# Side-chain replacements in a nanobody designed against a Lactococcus transcriptional regulator

The starting design was a nanobody (VHH) modelled against helices and neighbouring loops of a helix-turn-helix transcriptional regulator from Lactococcus. Nothing was measured in a laboratory: every structure and outcome came from computational prediction.

Starting design: EVQLVESGGGVVQPGGSLRLSCVASRIFFSLSSMAWYRQTPGNQRDWLATILPRGSKFYADSVKGRFTVSRDNAKNTVYLQMNSLRPEDTALYYCRDNYEGYWGQGTLVTVSS

Target: MHKNRLKEIRLEKGLTQKQLAQSLEVSPQMVLSWEKGLRNPKESTLEKIANALDVPVDYLTGKIYQIDLTVYEPSEDDIRAVKELIDNYFKKRKK

Predicted structure:
């Protein structure tokens, strides 16, 4: 839970370490070291990574977990229905 | 069923431009990272560019500054604008759905020299 989620998010976005490294102008070894937690990016570098991957920094660092519904073009009713499904799932799971 | 159809290939002189299109027939196009690759005979497919669902773009060094990837999620289409074409850009160009790994059939680009 203290590890950043760089590897998970990179793979979700369909990128190799080399492809991401080229975009960030770093070596693929640097990306690997970040993913393994051998080096910790500075805050400014974390913002560059998050922007490149189209995620909030807090999602990258594991401070929050969120679901972006924008790609589904939801109506207000859709959003309300999804919130209800989420609430019901977690209510049942706790019992 | 997922199907990717590339178009816009053709014959162009060196220094010319072409715009490739790839139309996806799938329900979740807007969730997928899309990529362009090219292949010459006897070689593996070379990665060129990737565009994320929300529009962040990644390029191979060999095409950076000359090629631009873009997408129109309403039309389920990804584009590759190719400028300053060189004979070495002659290849079969493929789009790829990086989420599920589907490939198109390819569109041929020939840069005559």
């Amino acid at each position: 839970m203290h590890k950043n989620r760089l590897k998970e998010i990179r793979l979700e976005k369909g990128l190799t370490q080399k492809q991401l490294a080229q975009s960030l102008e770093v070596s693929p070894q640097m990306v690997l070291s970040w993913e393994k937690g051998l080096r910790n990016p500075k805050e400014s570098t974390l913002e560059k990574i998050a922007n490149a991957l189209d995620v909030p920094v807090d999602y990258l660092t594991g401070k929050i977990y969120q679901i972006d519904l924008t790609v589904y073009e939801p109506s207000e009713d859709d959003i309300r229905a999804v919130k209800e499904l989420i609430d019901n799932y977690f209510k049942k799971r706790k019992k | 069923e997922v199907q990717l159809v590339e178009s816009g290939g053709g014959v162009v002189q060196p220094g010319g431009s072409l715009r490739l299109s790839c139309v996806a027939s799938r329900i979740f196009f807007s969730l997928s990272s899309m990529a362009w690759y090219r292949q010459t005979p006897g070689n593996q497919r070379d990665w060129l560019a990737t565009i994320l669902p929300r529009g962040s773009k990644f390029y191979a060094d060999s095409v950076k500054g000359r090629f631009t990837v873009s997408r129109d999620n309403a039309k389920n289409t990804v584009y590759l604008q190719m400028n300053s074409l060189r004979p070495e850009d002659t290849a079969l160009y493929y789009c790829r759905d990086n989420y599920e790994g589907y490939w198109g059939q390819g569109t041929l680009v020939t840069v005559s020299s």

Residues are numbered sequentially along each chain, without an antibody scheme. In the binder's CDR2, Thr50 rested on target Leu15, Leu52 on target Lys13, Leu53 and Asp54, and Phe58 on target Leu15, Ser23 and Ala52. Binder Ser56 hydrogen-bonded to target Asp54, while binder Arg54 lay against that aspartate and formed a salt bridge with target Asp68.

In CDR1, Phe28, Ser30 and Leu31 covered the target's Val71 and Tyr72. Binder Ser33 and Asn98 hydrogen-bonded to the target backbone at Lys13 and Gly14, respectively, and framework Trp47 met target Gln19. Each step was made on, and compared with, the best design so far, called the parent.

## 1. Positions 33, 52 and 55

Serine 33 to glutamine, leucine 52 to asparagine and glycine 55 to alanine together came out far behind in the prediction and were discarded. The binder could no longer be placed reliably. Disturbing its Ser33 hydrogen bond or its Leu52 packing could have been responsible, but the effects were not separated.

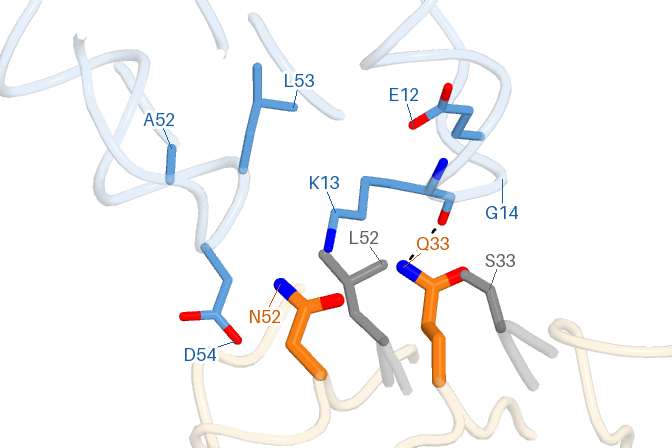
Leucine 52 to asparagine and serine 33 to glutamine (old side chains gray, new orange), with target residues including Lys13, Leu53 and Asp54 in blue. Only one of the repeated predictions is pictured each time, with dashes for its possible hydrogen bonds; a bond that most other predictions lack is treated as absent in the text.

## 2. Position 58

With phenylalanine 58 to histidine, the modelled interface improved greatly, and this design became the parent. Histidine kept the ring's contacts with target Leu15, Ser23 and Ala52 and added hydrogen bonds to Ser23 and the Ala52 backbone. A ring bearing polar nitrogens apparently suited this partly polar patch. Elsewhere, binder Leu52 reached target Leu15 and binder Lys64 bonded to the target's Gln22 backbone, while binder Ser30 stopped packing against target Val71.

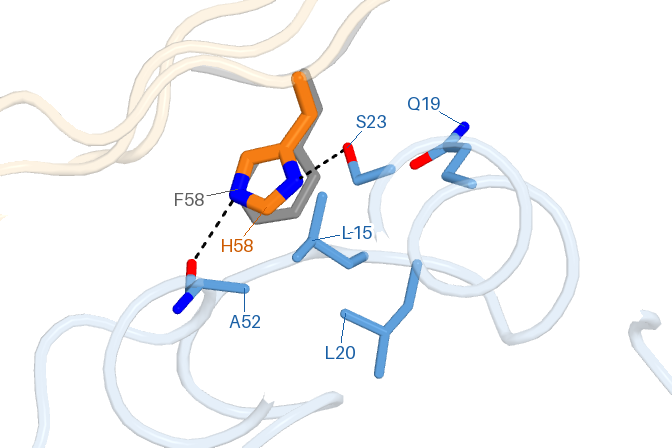
Phenylalanine 58 to histidine, with target Leu15, Ser23 and Ala52.

## 3. Positions 30, 54 and 99

Serine 30 to alanine, arginine 54 to lysine and tyrosine 99 to arginine were jointly predicted to boost binding, and all were carried forward. Ala30 lay against target Val71, where serine had hydrogen-bonded to the backbone. Lys54 preserved the contact with target Asp54 and the salt bridge to Asp68, and position 99 had no lasting contact before or after. No single replacement could be credited.

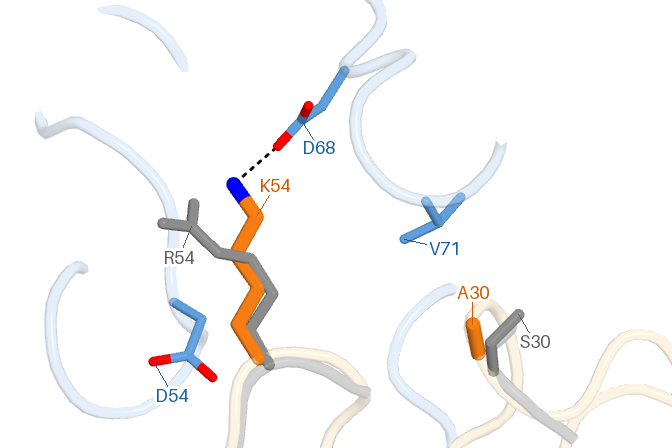
Arginine 54 to lysine and serine 30 to alanine, with target Asp54, Asp68 and Val71.

## 4. Position 59

Tyrosine 59 to isoleucine left the prediction essentially unchanged, and the parent was kept. Both side chains only grazed target Gln22 and Ser23, suggesting that the aromatic ring contributed little to the interface.

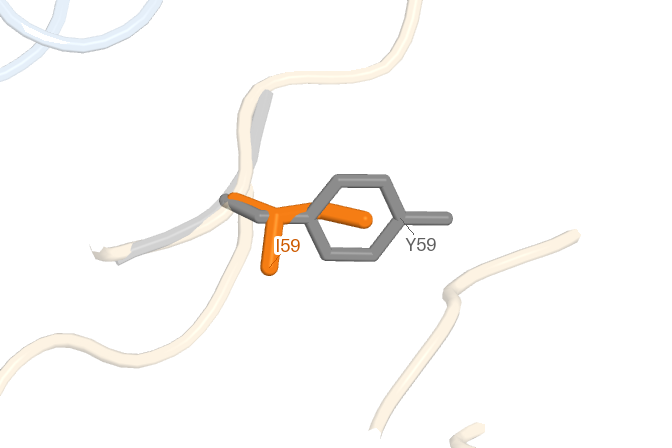
Tyrosine 59 to isoleucine, with no target residue near enough to be drawn.

## 5. Position 52

After leucine 52 to phenylalanine, the modelled interface deteriorated sharply, so leucine stayed. It had nestled among target Lys13, Leu15, Leu53 and Asp54, whereas the variant had no dependable binding arrangement. The larger, rigid ring probably did not fit there, despite also being hydrophobic.

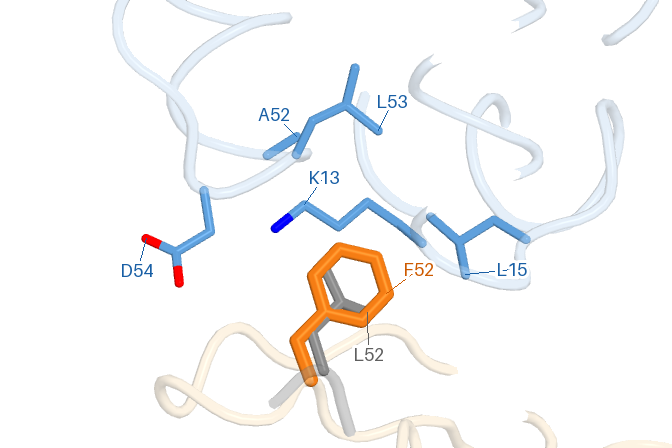
Leucine 52 to phenylalanine, with target Lys13, Leu15, Leu53 and Asp54.

## 6. Position 50

The design carrying threonine 50 to valine was predicted to bind more weakly and was set aside. Valine, similar in shape but with a methyl in place of the hydroxyl, still rested on target Leu15. The contacts did not explain the decline.

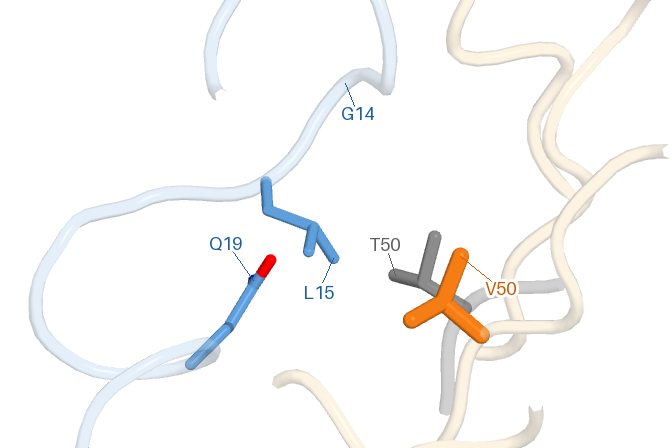
Threonine 50 to valine, with target Gly14, Leu15 and Gln19.

## 7. Positions 50, 57 and 59

Combining threonine 50 to isoleucine, lysine 57 to tyrosine and tyrosine 59 to glycine was predicted to diminish binding greatly, and the parent stood. Ile50 still met target Leu15, but positions 57 and 59 lost their glancing contact with target Ser23. Framework Asp61 and Lys64 also lost their packing and hydrogen bond, respectively, with target Gln22. Glycine may have loosened this stretch of the binder, although its effect was not isolated.

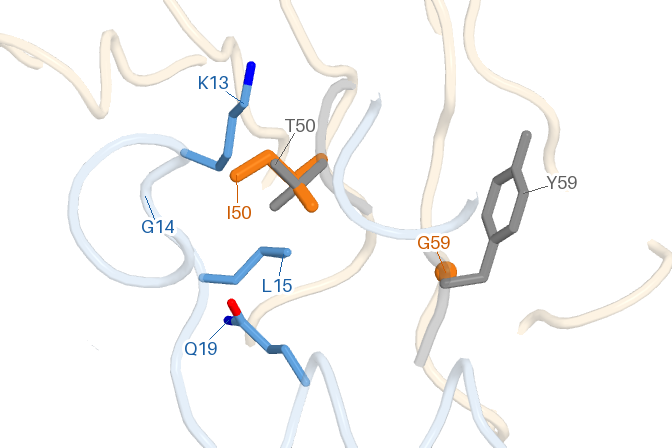
Threonine 50 to isoleucine and tyrosine 59 to glycine, with target Leu15 and Gln19.

## 8. Position 28

Phenylalanine 28 to methionine came out about level in the prediction and was not adopted. In this parent the phenylalanine had no persistent target contact, and methionine merely brushed target Tyr72, as might be expected at the rim of an interface.

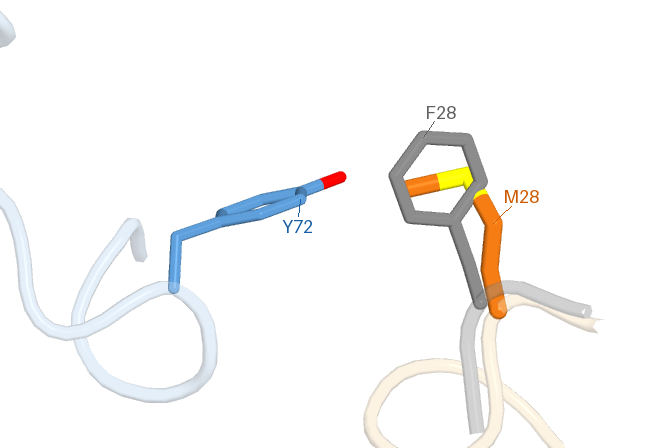
Phenylalanine 28 to methionine, with target Tyr72.

## 9. Position 56

Serine 56 to valine made little difference to predicted binding, and serine was retained. Its hydrogen bonds to target Asp54 and the Asn51 backbone gave way to packing against target Ala52 and Asp54. Binder Leu52 and Lys54 both stopped packing against target Asp54, and Leu52 also left target Leu15. Either the new packing compensated or the lost contacts mattered little.

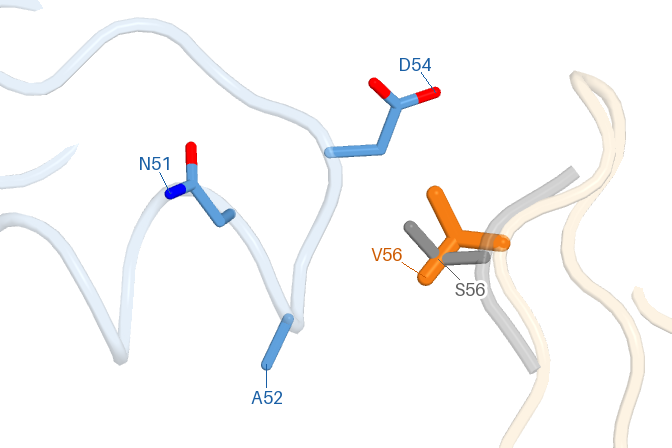
Serine 56 to valine, with target Asn51, Ala52 and Asp54.

## 10. Positions 28, 31 and 58

With phenylalanine 28 to tyrosine, leucine 31 to lysine and histidine 58 to isoleucine, the modelled interface deteriorated markedly, and none was kept. Tyr28 reached target Tyr72, which Lys31 gave up while staying on Val71. Ile58 still touched target Leu15 and Ser23 but lacked histidine's hydrogen bonds and its contact with target Ala52. Other losses included the salt bridge from binder Lys54 to target Asp68. The missing polar contacts plausibly contributed, though the cause could not be assigned to one replacement.

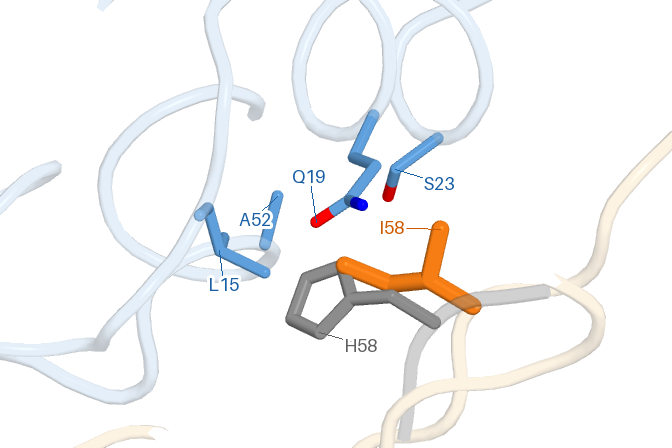
Histidine 58 to isoleucine, with target Leu15, Ser23 and Ala52.

## 11. Position 58

Histidine 58 to phenylalanine, a return to the starting residue, came out behind in the prediction, so histidine remained. Packing against target Leu15, Ser23 and Ala52 survived, but the ring's hydrogen bonds vanished, supporting the inference that they underlay histidine's advantage. Binder Ser56 and Lys64 also lost their bonds to the target backbone at Asn51 and Gln22.

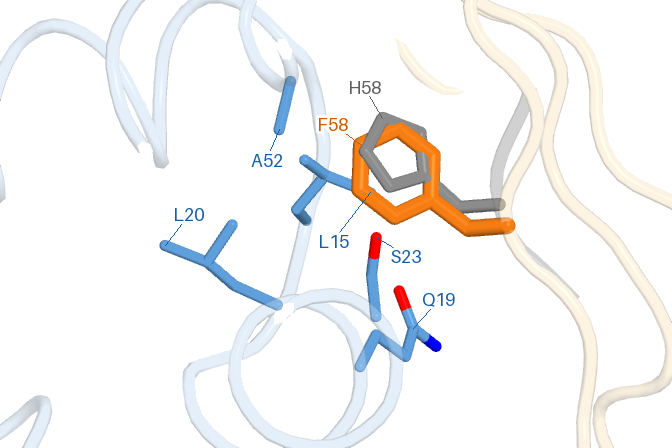
Histidine 58 to phenylalanine, with target Leu15, Ser23 and Ala52.

## 12. Position 31

The design with leucine 31 to proline was predicted to bind more tightly and became the parent. Leucine had touched target Val71 and Tyr72. Proline kept only Tyr72, against which binder Phe28 now settled too. Because proline restricts the backbone, it may have held CDR1 in a shape suited to that tyrosine.

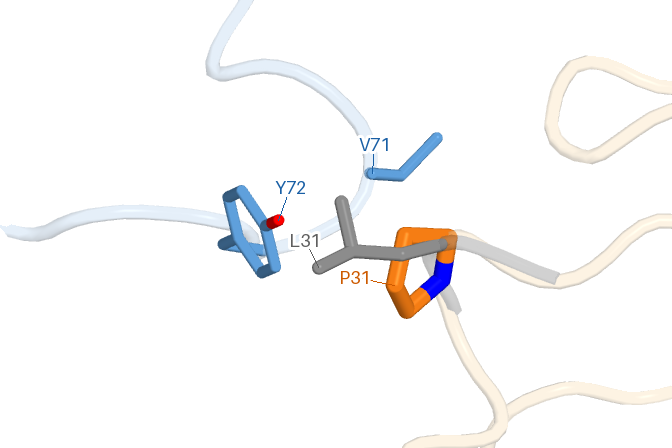
Leucine 31 to proline, with target Val71 and Tyr72.

## 13. Position 33

Serine 33 to asparagine was predicted to diminish binding and was dropped. Asparagine kept the bond to the target's Lys13 backbone, added one to the Glu12 backbone and pressed against Lys13, but binder Leu52 lost target Leu15. The larger side chain may have gained its contacts at the expense of neighbouring packing.

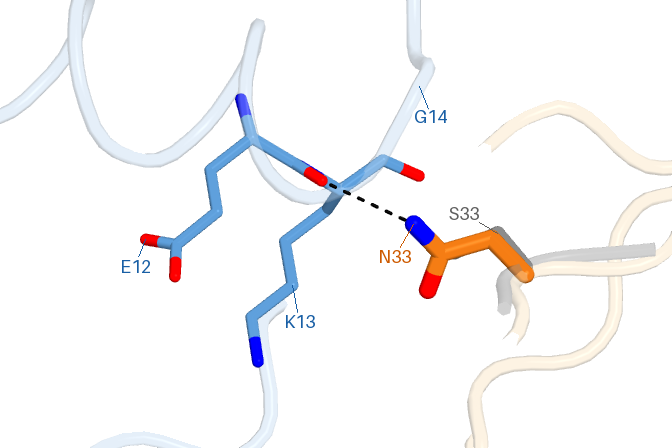
Serine 33 to asparagine, with target Glu12, Lys13 and Gly14.

## 14. Positions 30, 33 and 98

Alanine 30 to valine, serine 33 to asparagine and asparagine 98 to leucine fell far behind in the prediction, leaving the parent in place. Val30 stayed on target Val71, the changes seen with Asn33 alone recurred, and binder Pro31 lost target Tyr72. Leu98 lay against target Gly14, but its side chain could not hydrogen-bond to the backbone there. That loss may have deepened the decline, although Val30 could also have contributed.

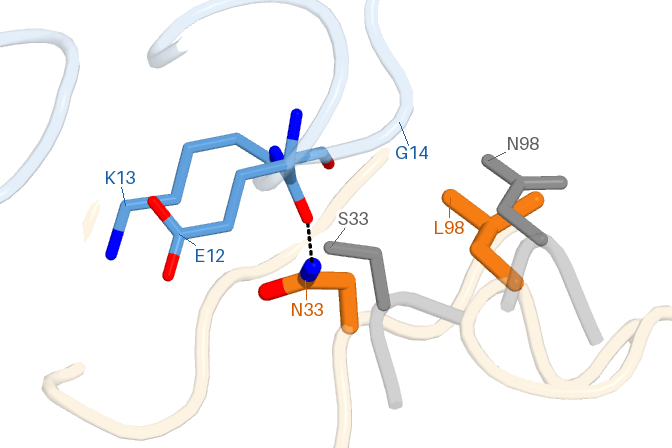
Serine 33 to asparagine and asparagine 98 to leucine, with target Glu12, Lys13 and Gly14.

## 15. Position 54

Lysine 54 to asparagine gave a design predicted to bind far more weakly, and lysine was kept. It had lain against target Asp54 and paired with Asp68, whereas the variant could not be positioned with confidence. Since arginine had also formed this salt bridge, the acidic patch appeared to favor a long, positively charged side chain.

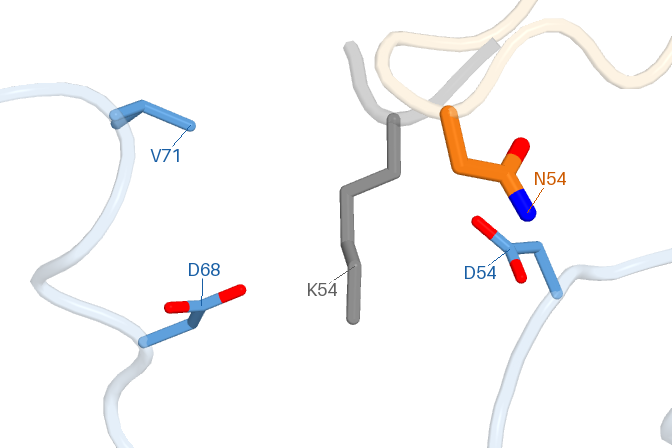
Lysine 54 to asparagine, with target Asp54, Asp68 and Val71.

## 16. Position 31

With proline 31 to glutamate, the modelled interface deteriorated, so proline stayed. Glutamate touched target Val71 as well as Tyr72 and hydrogen-bonded to the tyrosine. These added contacts did not account for the result, which might instead have reflected the loss of proline's rigidity or the cost of partly burying a charge.

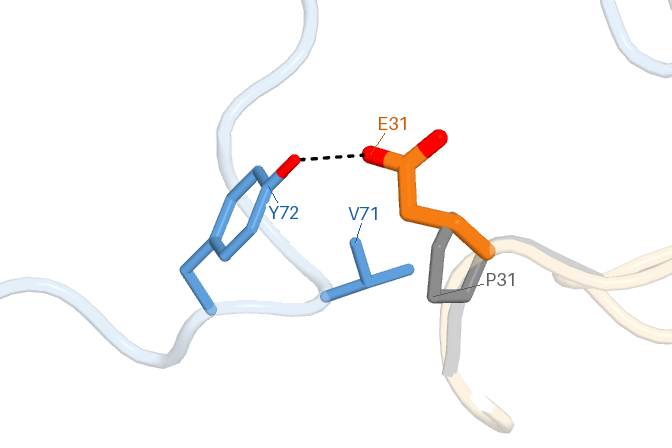
Proline 31 to glutamate, with target Val71 and Tyr72.

## 17. Position 53

Proline 53 to methionine came out behind in the prediction and was not carried forward. Proline had scarcely reached target Val71, while methionine lay against Thr70 and Val71. Binder Phe29 and Ala30 gained contacts along target residues 71 to 73. However, binder Pro31 lost target Tyr72, binder Leu52 lost target Leu15, and the binder's Ser56 backbone lost its bond to target Asp54. The added bulk may have shifted both loops.

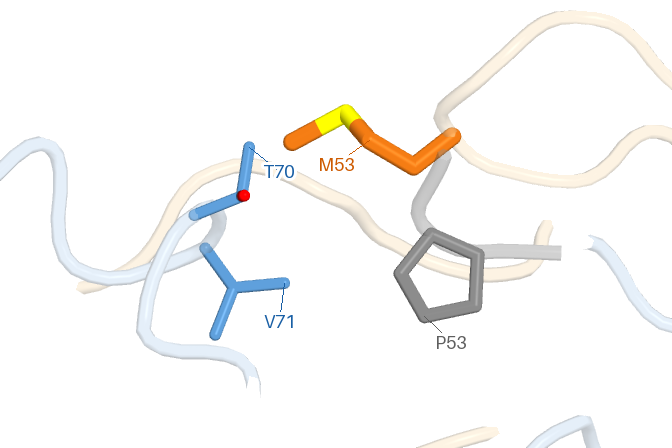
Proline 53 to methionine, with target Thr70 and Val71.

## 18. Position 56

Serine 56 to glycine left predicted binding about where it was, and the parent was retained. Glycine kept the backbone hydrogen bond to target Asp54 but lacked the hydroxyl's bonds to Asp54 and Asn51. Together with the valine result, this suggested that the hydroxyl was dispensable.

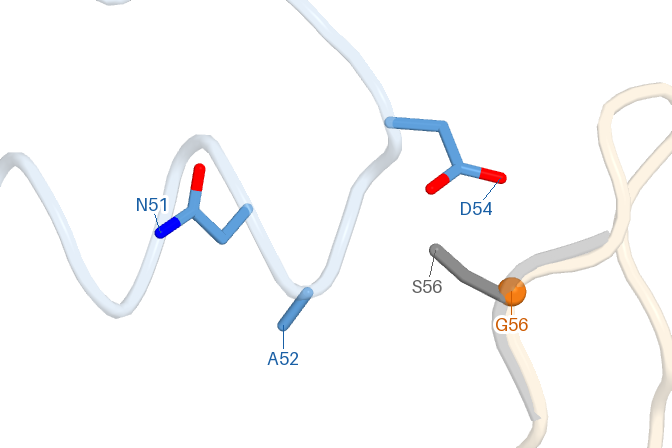
Serine 56 to glycine, with target Asn51, Ala52 and Asp54.

## The final design and the target's preferences

The best design arose in step 12 and carried Ala30, Pro31, Lys54, His58 and Arg99 as its replacements. It came out far ahead of the start in the prediction, with a confidently modelled interface.

Final design: EVQLVESGGGVVQPGGSLRLSCVASRIFFAPSSMAWYRQTPGNQRDWLATILPKGSKHYADSVKGRFTVSRDNAKNTVYLQMNSLRPEDTALYYCRDNREGYWGQGTLVTVSS

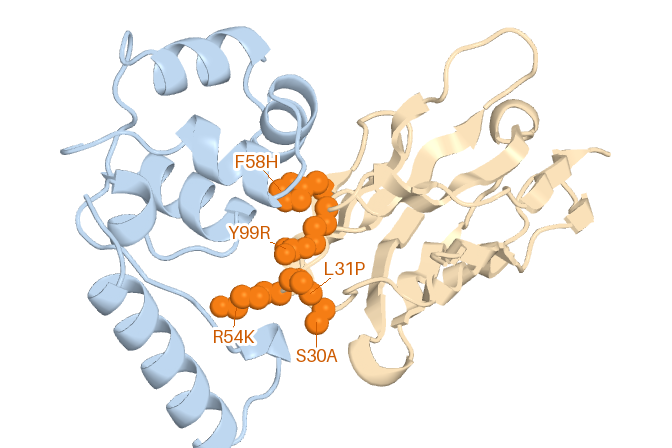
The whole final complex, with the target pale blue, the binder pale orange and side chains that differ from the start as orange spheres.

The predictions favored a binder anchored through CDR2. This meant leucine at 52 among target Lys13, Leu15 and Leu53, a long positive side chain at 54 reaching target Asp68, and histidine at 58 to both pack and hydrogen-bond at target Ser23 and Ala52. Around this core, they preferred proline at 31 beside target Tyr72, a small serine at 33 against the target backbone, threonine at 50 and proline at 53. Support for binder Ala30 and Asn98 came only from combined replacements, while binder positions 28, 56 and 59 tolerated the single replacements tried.

The predictions disfavored a bulky aromatic ring at binder position 52, a short neutral side chain at 54 and a nonpolar one at 58. Larger residues at 31, 33 and 53 also fell behind despite making new contacts, so preserving the existing fit appeared to matter more than touching more of the target.